Tuning an antibody Fv against bacterial holo-[acyl-carrier-protein] synthase

The surface this Fv covered on bacterial holo-[acyl-carrier-protein] synthase was a largely helical patch with neighbouring loops, where hydrophobic side chains lay among arginines and lysines. All structures here were computed, and every effect on binding was judged from a model's assessment of the interface, not measured.

Target: MAMKFIGIGNDIVEIERISKAIGKNGFKERVFTSKEIAQIQEKGDKAESYAGRFSAKEAISKALGTGVRGFNLVDIEILNNSLGKPEVTLKGNLENKNDRFIVDISISHCKEYATAVAIIMEREVK

Starting Fv: VH: QVQLVQSGAEVKKPGASVKVSCKASGYTFTRDRINWVRQATGQGLEWMGWIFMGDGSTGYAQKFQGRVTMTRNTSISTAYMELSSLRSEDTAVYYCARFYFFNTDDDKDYWGQGTTVTVSS VL: QSVLTQPPSVSAAPGQKVTISCSGSSSNTGLLFVSWYQQLPGTAPKLLIYDYDERPSGIPDRFSGSKSGTSATLGITGLQTGDEADYYCGTYLNFVFLVRVFGGGTKLTVL

Structure prediction before any mutation:
């Protein structure tokens, strides 16, 4: 059974821009799930953590390409597991893709920037 | 200073295509999206889509999907919008614009001067 | 057609105050990044307000913006005859695909 390559995406964002945006009423909830917000707040509510997740969601969106439509960034949930590894769960308008897509990400940041890369493969069932 | 300068007015017949250019002056918009917005006489603003100047990716409004093609030439900081299968209702002023968004470099919009496209038999 | 609803017209005398509303539907983004535009006859739109309440440099403070729920409001005080124009609200319906939408516009008449 072969795996189908769907795409690769990357993104880079200034942490200060995310820091300003998350201060606007409603932005966090528009972009991040309640579980993501809770996890980031538990670990100090740092702007680079939001920026890393934002970059990863943008990278995933780019990796999906033009063939997947009708979703928002909140439909991509990124949570660290018990070992601290980020894991992607597709939700909402993307929920039906969890069985078919393998989404893997890597997130990095420095003082001023956060960046992420995403690779998406599709399981060929049947 | 930063300007978006568009190509001149066009007169076309139904069924033809039009290609409007939008050149950025005084700044290279490699991190920006150039949007296209049209406005028929006495009507409101209608968003058509955008092109990301960095990689040429596009996002088209559903109404124009299949008829619009947006391209760019980064070496001359120019975006293009081509609309095919023209009809009389495509008669409008076509604007290119860079909209403010939270992650843009400044708190400004930049709008081109507009390009009048007239479609008549 | 437009998911942002504006009154088609408003009017007031010079020196007075006017407000222009922009109402979204339940499917809107909550008008987080609402922009307001002034369009004088024969010209491109000019940004007056971004992020629902911020003014770009060069815009007089008699222009103001606010939001509540799915509604945004442009306020103009000290009306001048030069304020007679069409006014549009604009926002993003979707942050992934950056789908832009504009309200239908409001004609302001200064009597």
């Amino acid at each position: 059974m072969a795996m189908k390559f769907i795409g690769i995406g990357n993104d880079i964002v200034e942490i200060e821009r995310i820091s300003k945006a998350i201060g606007k009423n409603g932005f966090k909830e528009r972009v991040f799930t309640s579980k993501e917000i809770a996890q980031i707040q538990e670990k100090g509510d740092k702007a680079e953590s939001y920026a890393g997740r934002f970059s990863a969601k943008e990278a995933i969106s780019k990796a999906l390409g033009t063939g997947v439509r009708g979703f928002n960034l909140v439909d991509i949930e990124i949570l660290n597991n018990s070992l601290g590894k980020p894991e992607v769960t597709l939700k909402g308008n993307l929920e039906n893709k969890n069985d078919r897509f393998i989404v893997d990400i890597s997130i990095s940041h420095c003082k001023e920037y956060a960046t992420a890369v995403a690779i998406i493969m599709e399981r060929e069932v049947k | 200073q930063v300007q978006l300068v568009q190509s001149g007015a066009e007169v076309k017949k139904p069924g033809a295509s039009v290609k409007v250019s939008c050149k950025a002056s005084g700044y290279t918009f490699t991190r920006d999206r150039i949007n296209w917005v049209r406005q028929a006489t006495g009507q409101g603003l209608e968003w058509m889509g955008w092109i990301f100047m960095g990689d040429g990716s596009t996002g088209y409004a559903q109404k124009f999907q299949g008829r619009v093609t947006m391209t760019r030439n980064t070496s001359i900081s120019t975006a293009y919008m081509e609309l095919s299968s023209l009809r009389s209702e495509d008669t409008a002023v076509y604007y290119c614009a860079r909209f403010y968004f939270f992650n843009t470099d400044d708190d400004k919009d930049y709008w081109g001067q507009g390009t009048t496209v007239t479609v008549s038999s | 057609q437009s998911v942002l609803t504006q009154p088609p017209s408003v009017s007031a005398a010079p020196g007075q105050k006017v407000t222009i509303s922009c109402s979204g539907s339940s499917s809107n983004t909550g008008l987080l990044f609402v922009s307001w535009y002034q369009q004088l006859p024969g010209t491109a739109p000019k940004l007056l307000i971004y992020d629902y309440d911020e003014r770009p440099s060069g815009i007089p403070d008699r222009f103001s913006g606010s939001k509540s729920g799915t509604s945004a409001t442009l306020g103009i005080t000290g009306l001048q005859t030069g304020d007679e124009a069409d006014y549009y609200c604009g926002t993003y319906l979707n942050f992934v695909f950056l789908v832009r939408v504009f309200g239908g516009g409001t004609k302001l008449t200064v009597l």

Numbering is sequential along each chain. Binder residues are marked heavy or light, and unmarked residues belong to the target. Initially, heavy F102 sat against I18, A21, F27 and F54, light CDR-L2 carboxylates paired with K24, and light CDR-L3 reached from F27 to the stretch from R69 to L73.

The first mutant changed F to I at light position 97, in CDR-L3, where the ring rested on R69 and F71. It scored far below the start. No reliable pose emerged, but a branched side chain may be a poor substitute for a flat ring against arginine and phenylalanine.

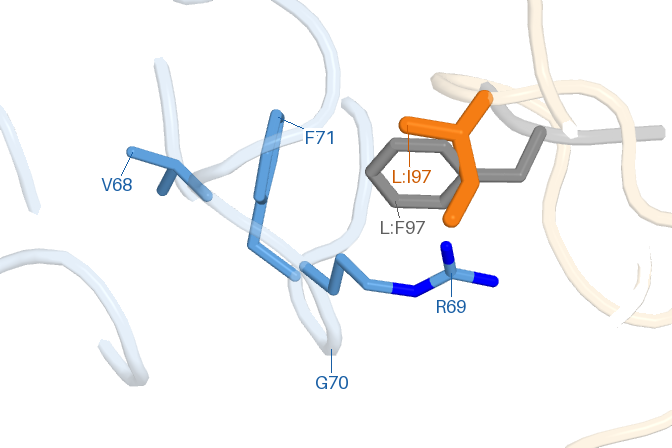
F to I at light position 97, with the old side chain gray, the new one orange, and target residues V68 to F71 blue. In every panel, a dashed line is a polar contact in that particular model; the text counts only contacts that most of the models share.

Next came Y to S at light position 52, F to Y at 95 and V to I at 96. Light Y52 grazed K24, light F95 touched F27, R30 and V31, and light V96 met F71, N72 and L73. Predicted binding was much weaker. The model found no convincing placement, leaving the responsible edit unclear.

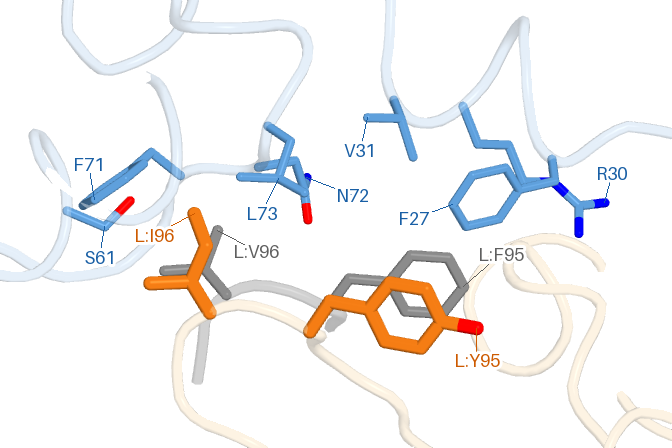
Light-chain edits V to I at 96 and F to Y at 95, with F27, R30, V31, F71 and L73.

Another mutant combined T to D at light position 29, N to L at 94 and F to Y at 97. Light T29 lay against R30, light N94 hydrogen-bonded to N72 and the F71 backbone, and light F97 covered R69 and F71. It scored far below the start, with no trustworthy pose. Leucine's side chain cannot hydrogen-bond, which may have contributed.

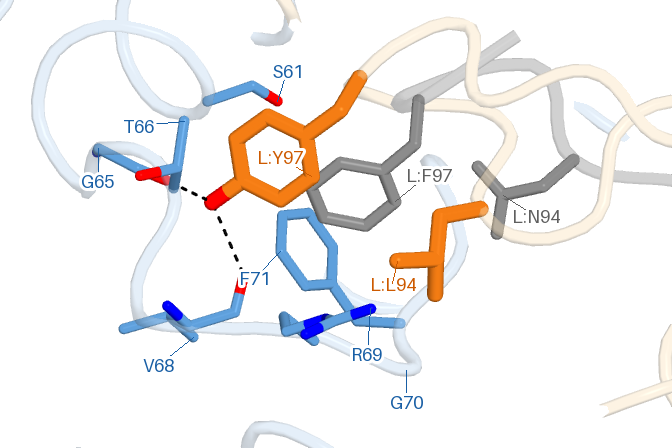
Light-chain edits F to Y at 97 and N to L at 94, with S61, R69, G70 and F71.

Y to D at light position 52 replaced the CDR-L2 tyrosine that skimmed K24. This mutant was predicted to bind more tightly and became the current lead. The aspartate also hardly touched K24, but hydrogen bonds appeared from the light G30 backbone to R30 and from light K67 to the N25 backbone. A negative charge probably suited this basic neighbourhood.

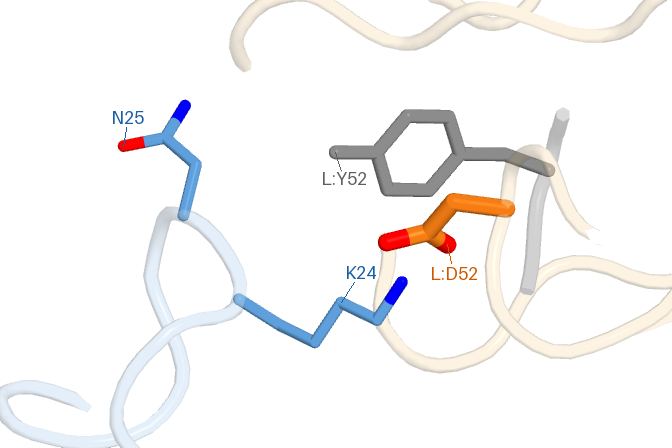
Y to D at light position 52, with K24 and N25.

V to A at light position 96 shortened the side chain lying on F71, N72 and L73. The edit was expected to hurt and was dropped. Alanine kept those neighbours, while the hydrogen bond from light K67 to N25 disappeared farther away. The local contacts did not explain the result.

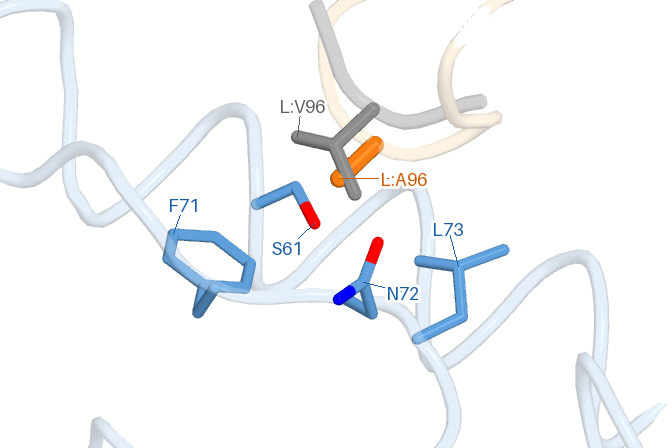
V to A at light position 96, with S61, F71, N72 and L73.

Y to E at light position 92 came with F to L at 97. The light Y92 backbone had bonded to R30, and light F97 had covered R69 and F71. The pair scored far below the current lead. Glutamate made no lasting contact and leucine reached only R69, so either loss could have mattered.

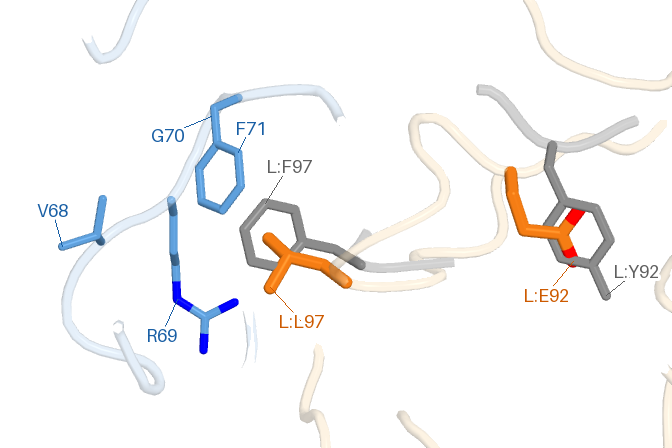
Light-chain edits F to L at 97 and Y to E at 92, with V68 to F71.

N to R at heavy position 103, in CDR-H3, was paired with F to L at light position 33, in CDR-L1. The asparagine had brushed R17, and the phenylalanine had touched A21 and F27. Predicted binding tightened, and both edits were carried forward. Heavy R103 formed salt bridges with D11 and E58, bonded to the I12 backbone and leaned on F54, while light L33 met K24 and F27. Reaching those acidic residues plausibly helped, though neither edit was tested alone.

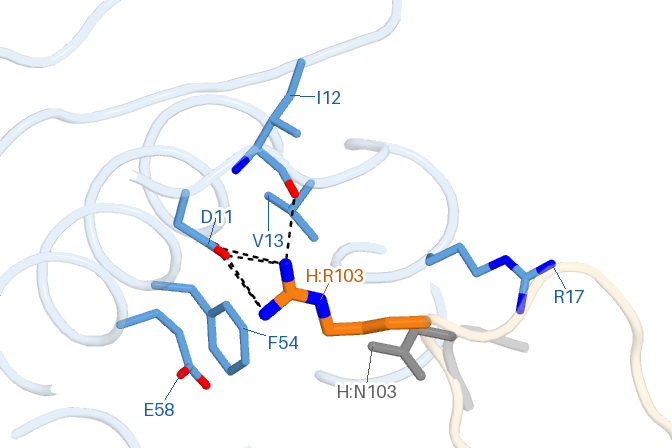
N to R at heavy position 103, with D11, I12, R17, F54 and E58.

N to K at light position 94 altered a residue that only skimmed F71 and N72 in the current lead. The mutant was predicted to bind far more weakly. Lysine settled against G70, light F97 lost R69, and heavy R103 lost E58 and F54. A long cationic side chain near R69 may have unsettled the loop.

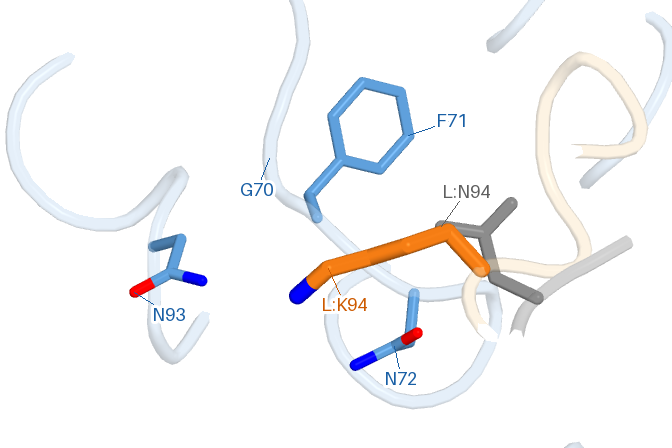
N to K at light position 94, with G70, F71 and N72.

The next mutant carried G to Y at light position 30, D to Q at 52 and V to Q at 96. Light G30 had bonded to R30 through its backbone, light D52 had grazed K24 and N25, and light V96 had touched F71, N72 and L73. It scored far below the current lead. The pose shifted, and although the R30 bond survived, light Q96 lost N72. Removing a negative charge or putting a polar group beside F71 and L73 could have been responsible.

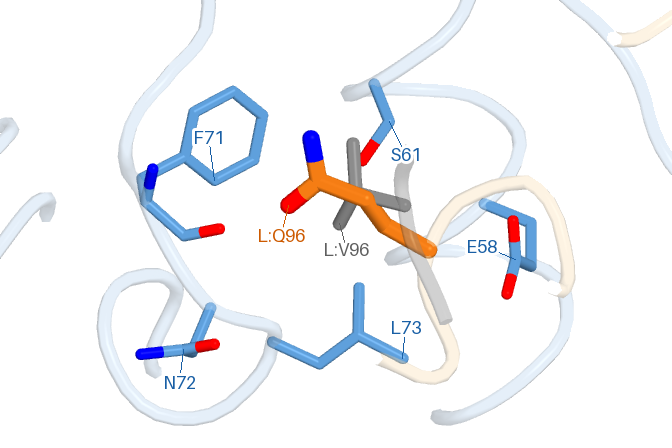
V to Q at light position 96, with S61, F71, N72 and L73.

D to P at heavy position 105 accompanied F to L at light position 95 and V to A at light position 96. The old residues had, respectively, brushed R17, rested on F27, and met F71, N72 and L73. Together the edits were expected to help, and this became the current lead. Light L95 touched both F27 and L73, while the proline and alanine kept their predecessors' contacts. Heavy Y100 and heavy F101 engaged R17, and heavy F101 gained F54, although heavy R103 lost F54 and E58. Proline may have reshaped CDR-H3, or leucine may have fitted better. The same alanine had scored lower alone, so its cost was apparently outweighed or depended on its neighbours.

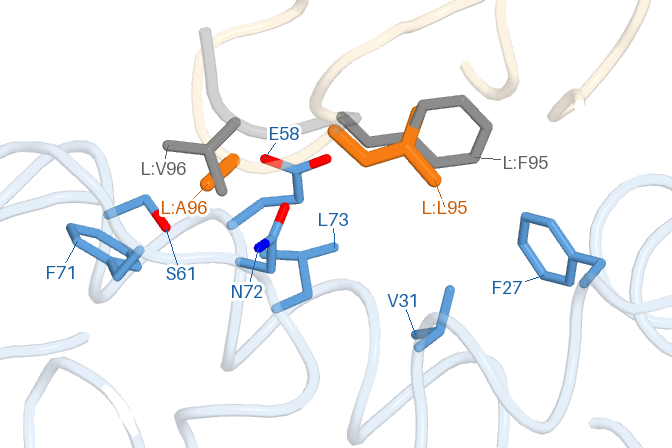
Light-chain edits V to A at 96 and F to L at 95, with F27, F71, N72 and L73.

Y to E at heavy position 100 was tried with N to V at light position 94 and F to M at light position 97. The tyrosine had leaned on R17, the asparagine had bonded to F71 and N72, and the phenylalanine had covered R69 and F71. Predicted binding weakened sharply. Glutamate found no stable partner, valine lost the hydrogen bonds, and methionine moved to S61, any of which might explain the drop.

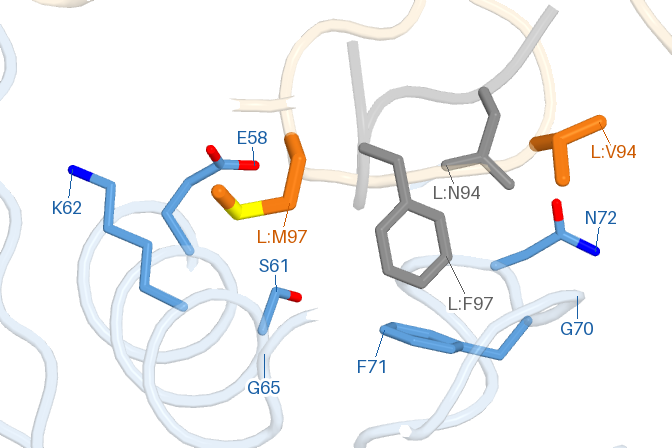
Light-chain edits F to M at 97 and N to V at 94, with S61, G70, F71 and N72.

L to V at light position 33 changed a side chain resting on F27. The result scored far below the current lead. Valine, probably too short to reach, made no consistent contact, and heavy Y100 and heavy F101 lost their hold on R17.

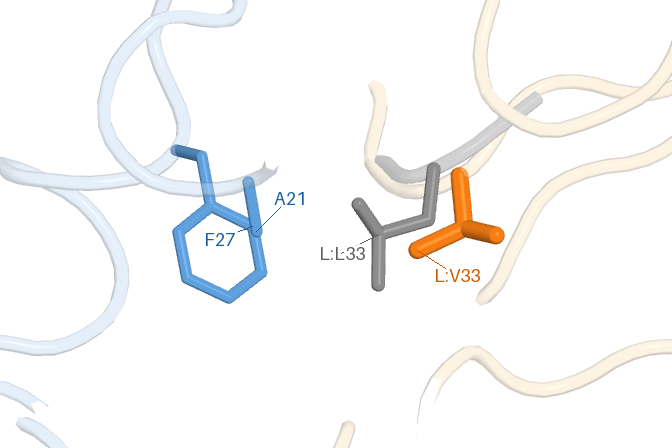
L to V at light position 33, with A21 and F27.

T to D at heavy position 104, whose backbone bonded to R17, came with F to V at light position 97, which covered R69 and F71. The combination was expected to hurt badly. Both new residues merely grazed those partners, and heavy F102 lost a backbone bond to E14, suggesting that both CDR3 loops had loosened.

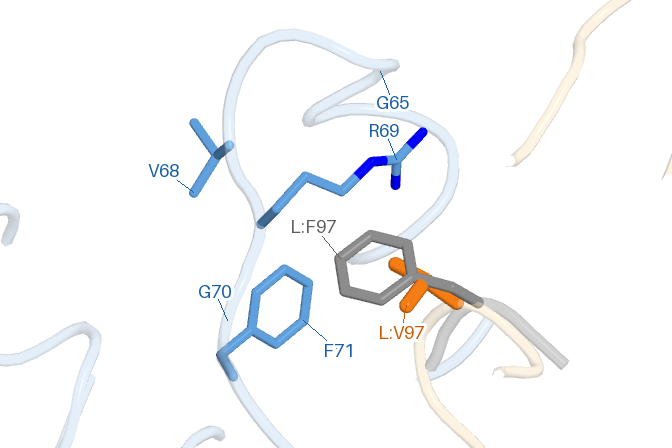
F to V at light position 97, with V68, R69, G70 and F71.

R to Y at heavy position 33 was combined with D to K at light position 53. The CDR-H1 arginine had sat near the like-charged K62, and the aspartate had formed a salt bridge with K24. This mutant was predicted to bind much more weakly. Neither new residue held a contact, and reversing the charge beside K24 likely outweighed any relief near K62.

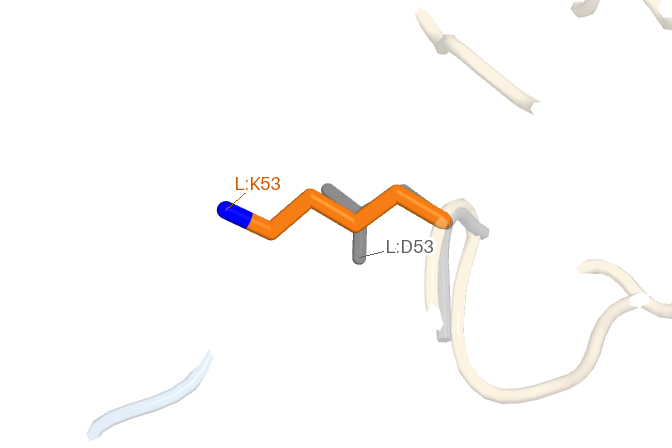
D to K at light position 53, with the old binder laid onto the new pose and no target residue near enough to draw.

The best design overall scored far above the start, with a confidently predicted interface. Its heavy chain carried N to R at 103 and D to P at 105. Its light chain carried F to L at 33, Y to D at 52, F to L at 95 and V to A at 96.

Final Fv: VH: QVQLVQSGAEVKKPGASVKVSCKASGYTFTRDRINWVRQATGQGLEWMGWIFMGDGSTGYAQKFQGRVTMTRNTSISTAYMELSSLRSEDTAVYYCARFYFFRTPDDKDYWGQGTTVTVSS VL: QSVLTQPPSVSAAPGQKVTISCSGSSSNTGLLLVSWYQQLPGTAPKLLIYDDDERPSGIPDRFSGSKSGTSATLGITGLQTGDEADYYCGTYLNLAFLVRVFGGGTKLTVL

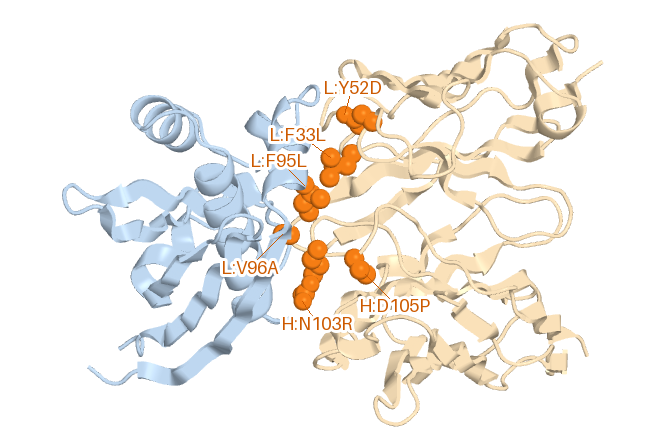
The final complex, with the target pale blue, the binder pale orange and side chains that differ from the start as orange spheres.

The predictions favored a hydrophobic centre, with heavy F102 against I18, A21, F27 and F54, and leucines at light 33 and 95 on F27. Around it, they favored CDR-H3 backbone bonds to R17, acidic residues at light 52 to 54 near K24, and light N94 and light F97 along the R69 to N72 loop. Arginine at heavy 103, proline at heavy 105 and alanine at light 96 were favored only in combination with other edits. The clearest things to avoid were valine at light 33, lysine at light 94 and isoleucine at light 97. Every other replacement of light F97, and a positive charge at light 53, also appeared only in mutants predicted to bind far more weakly.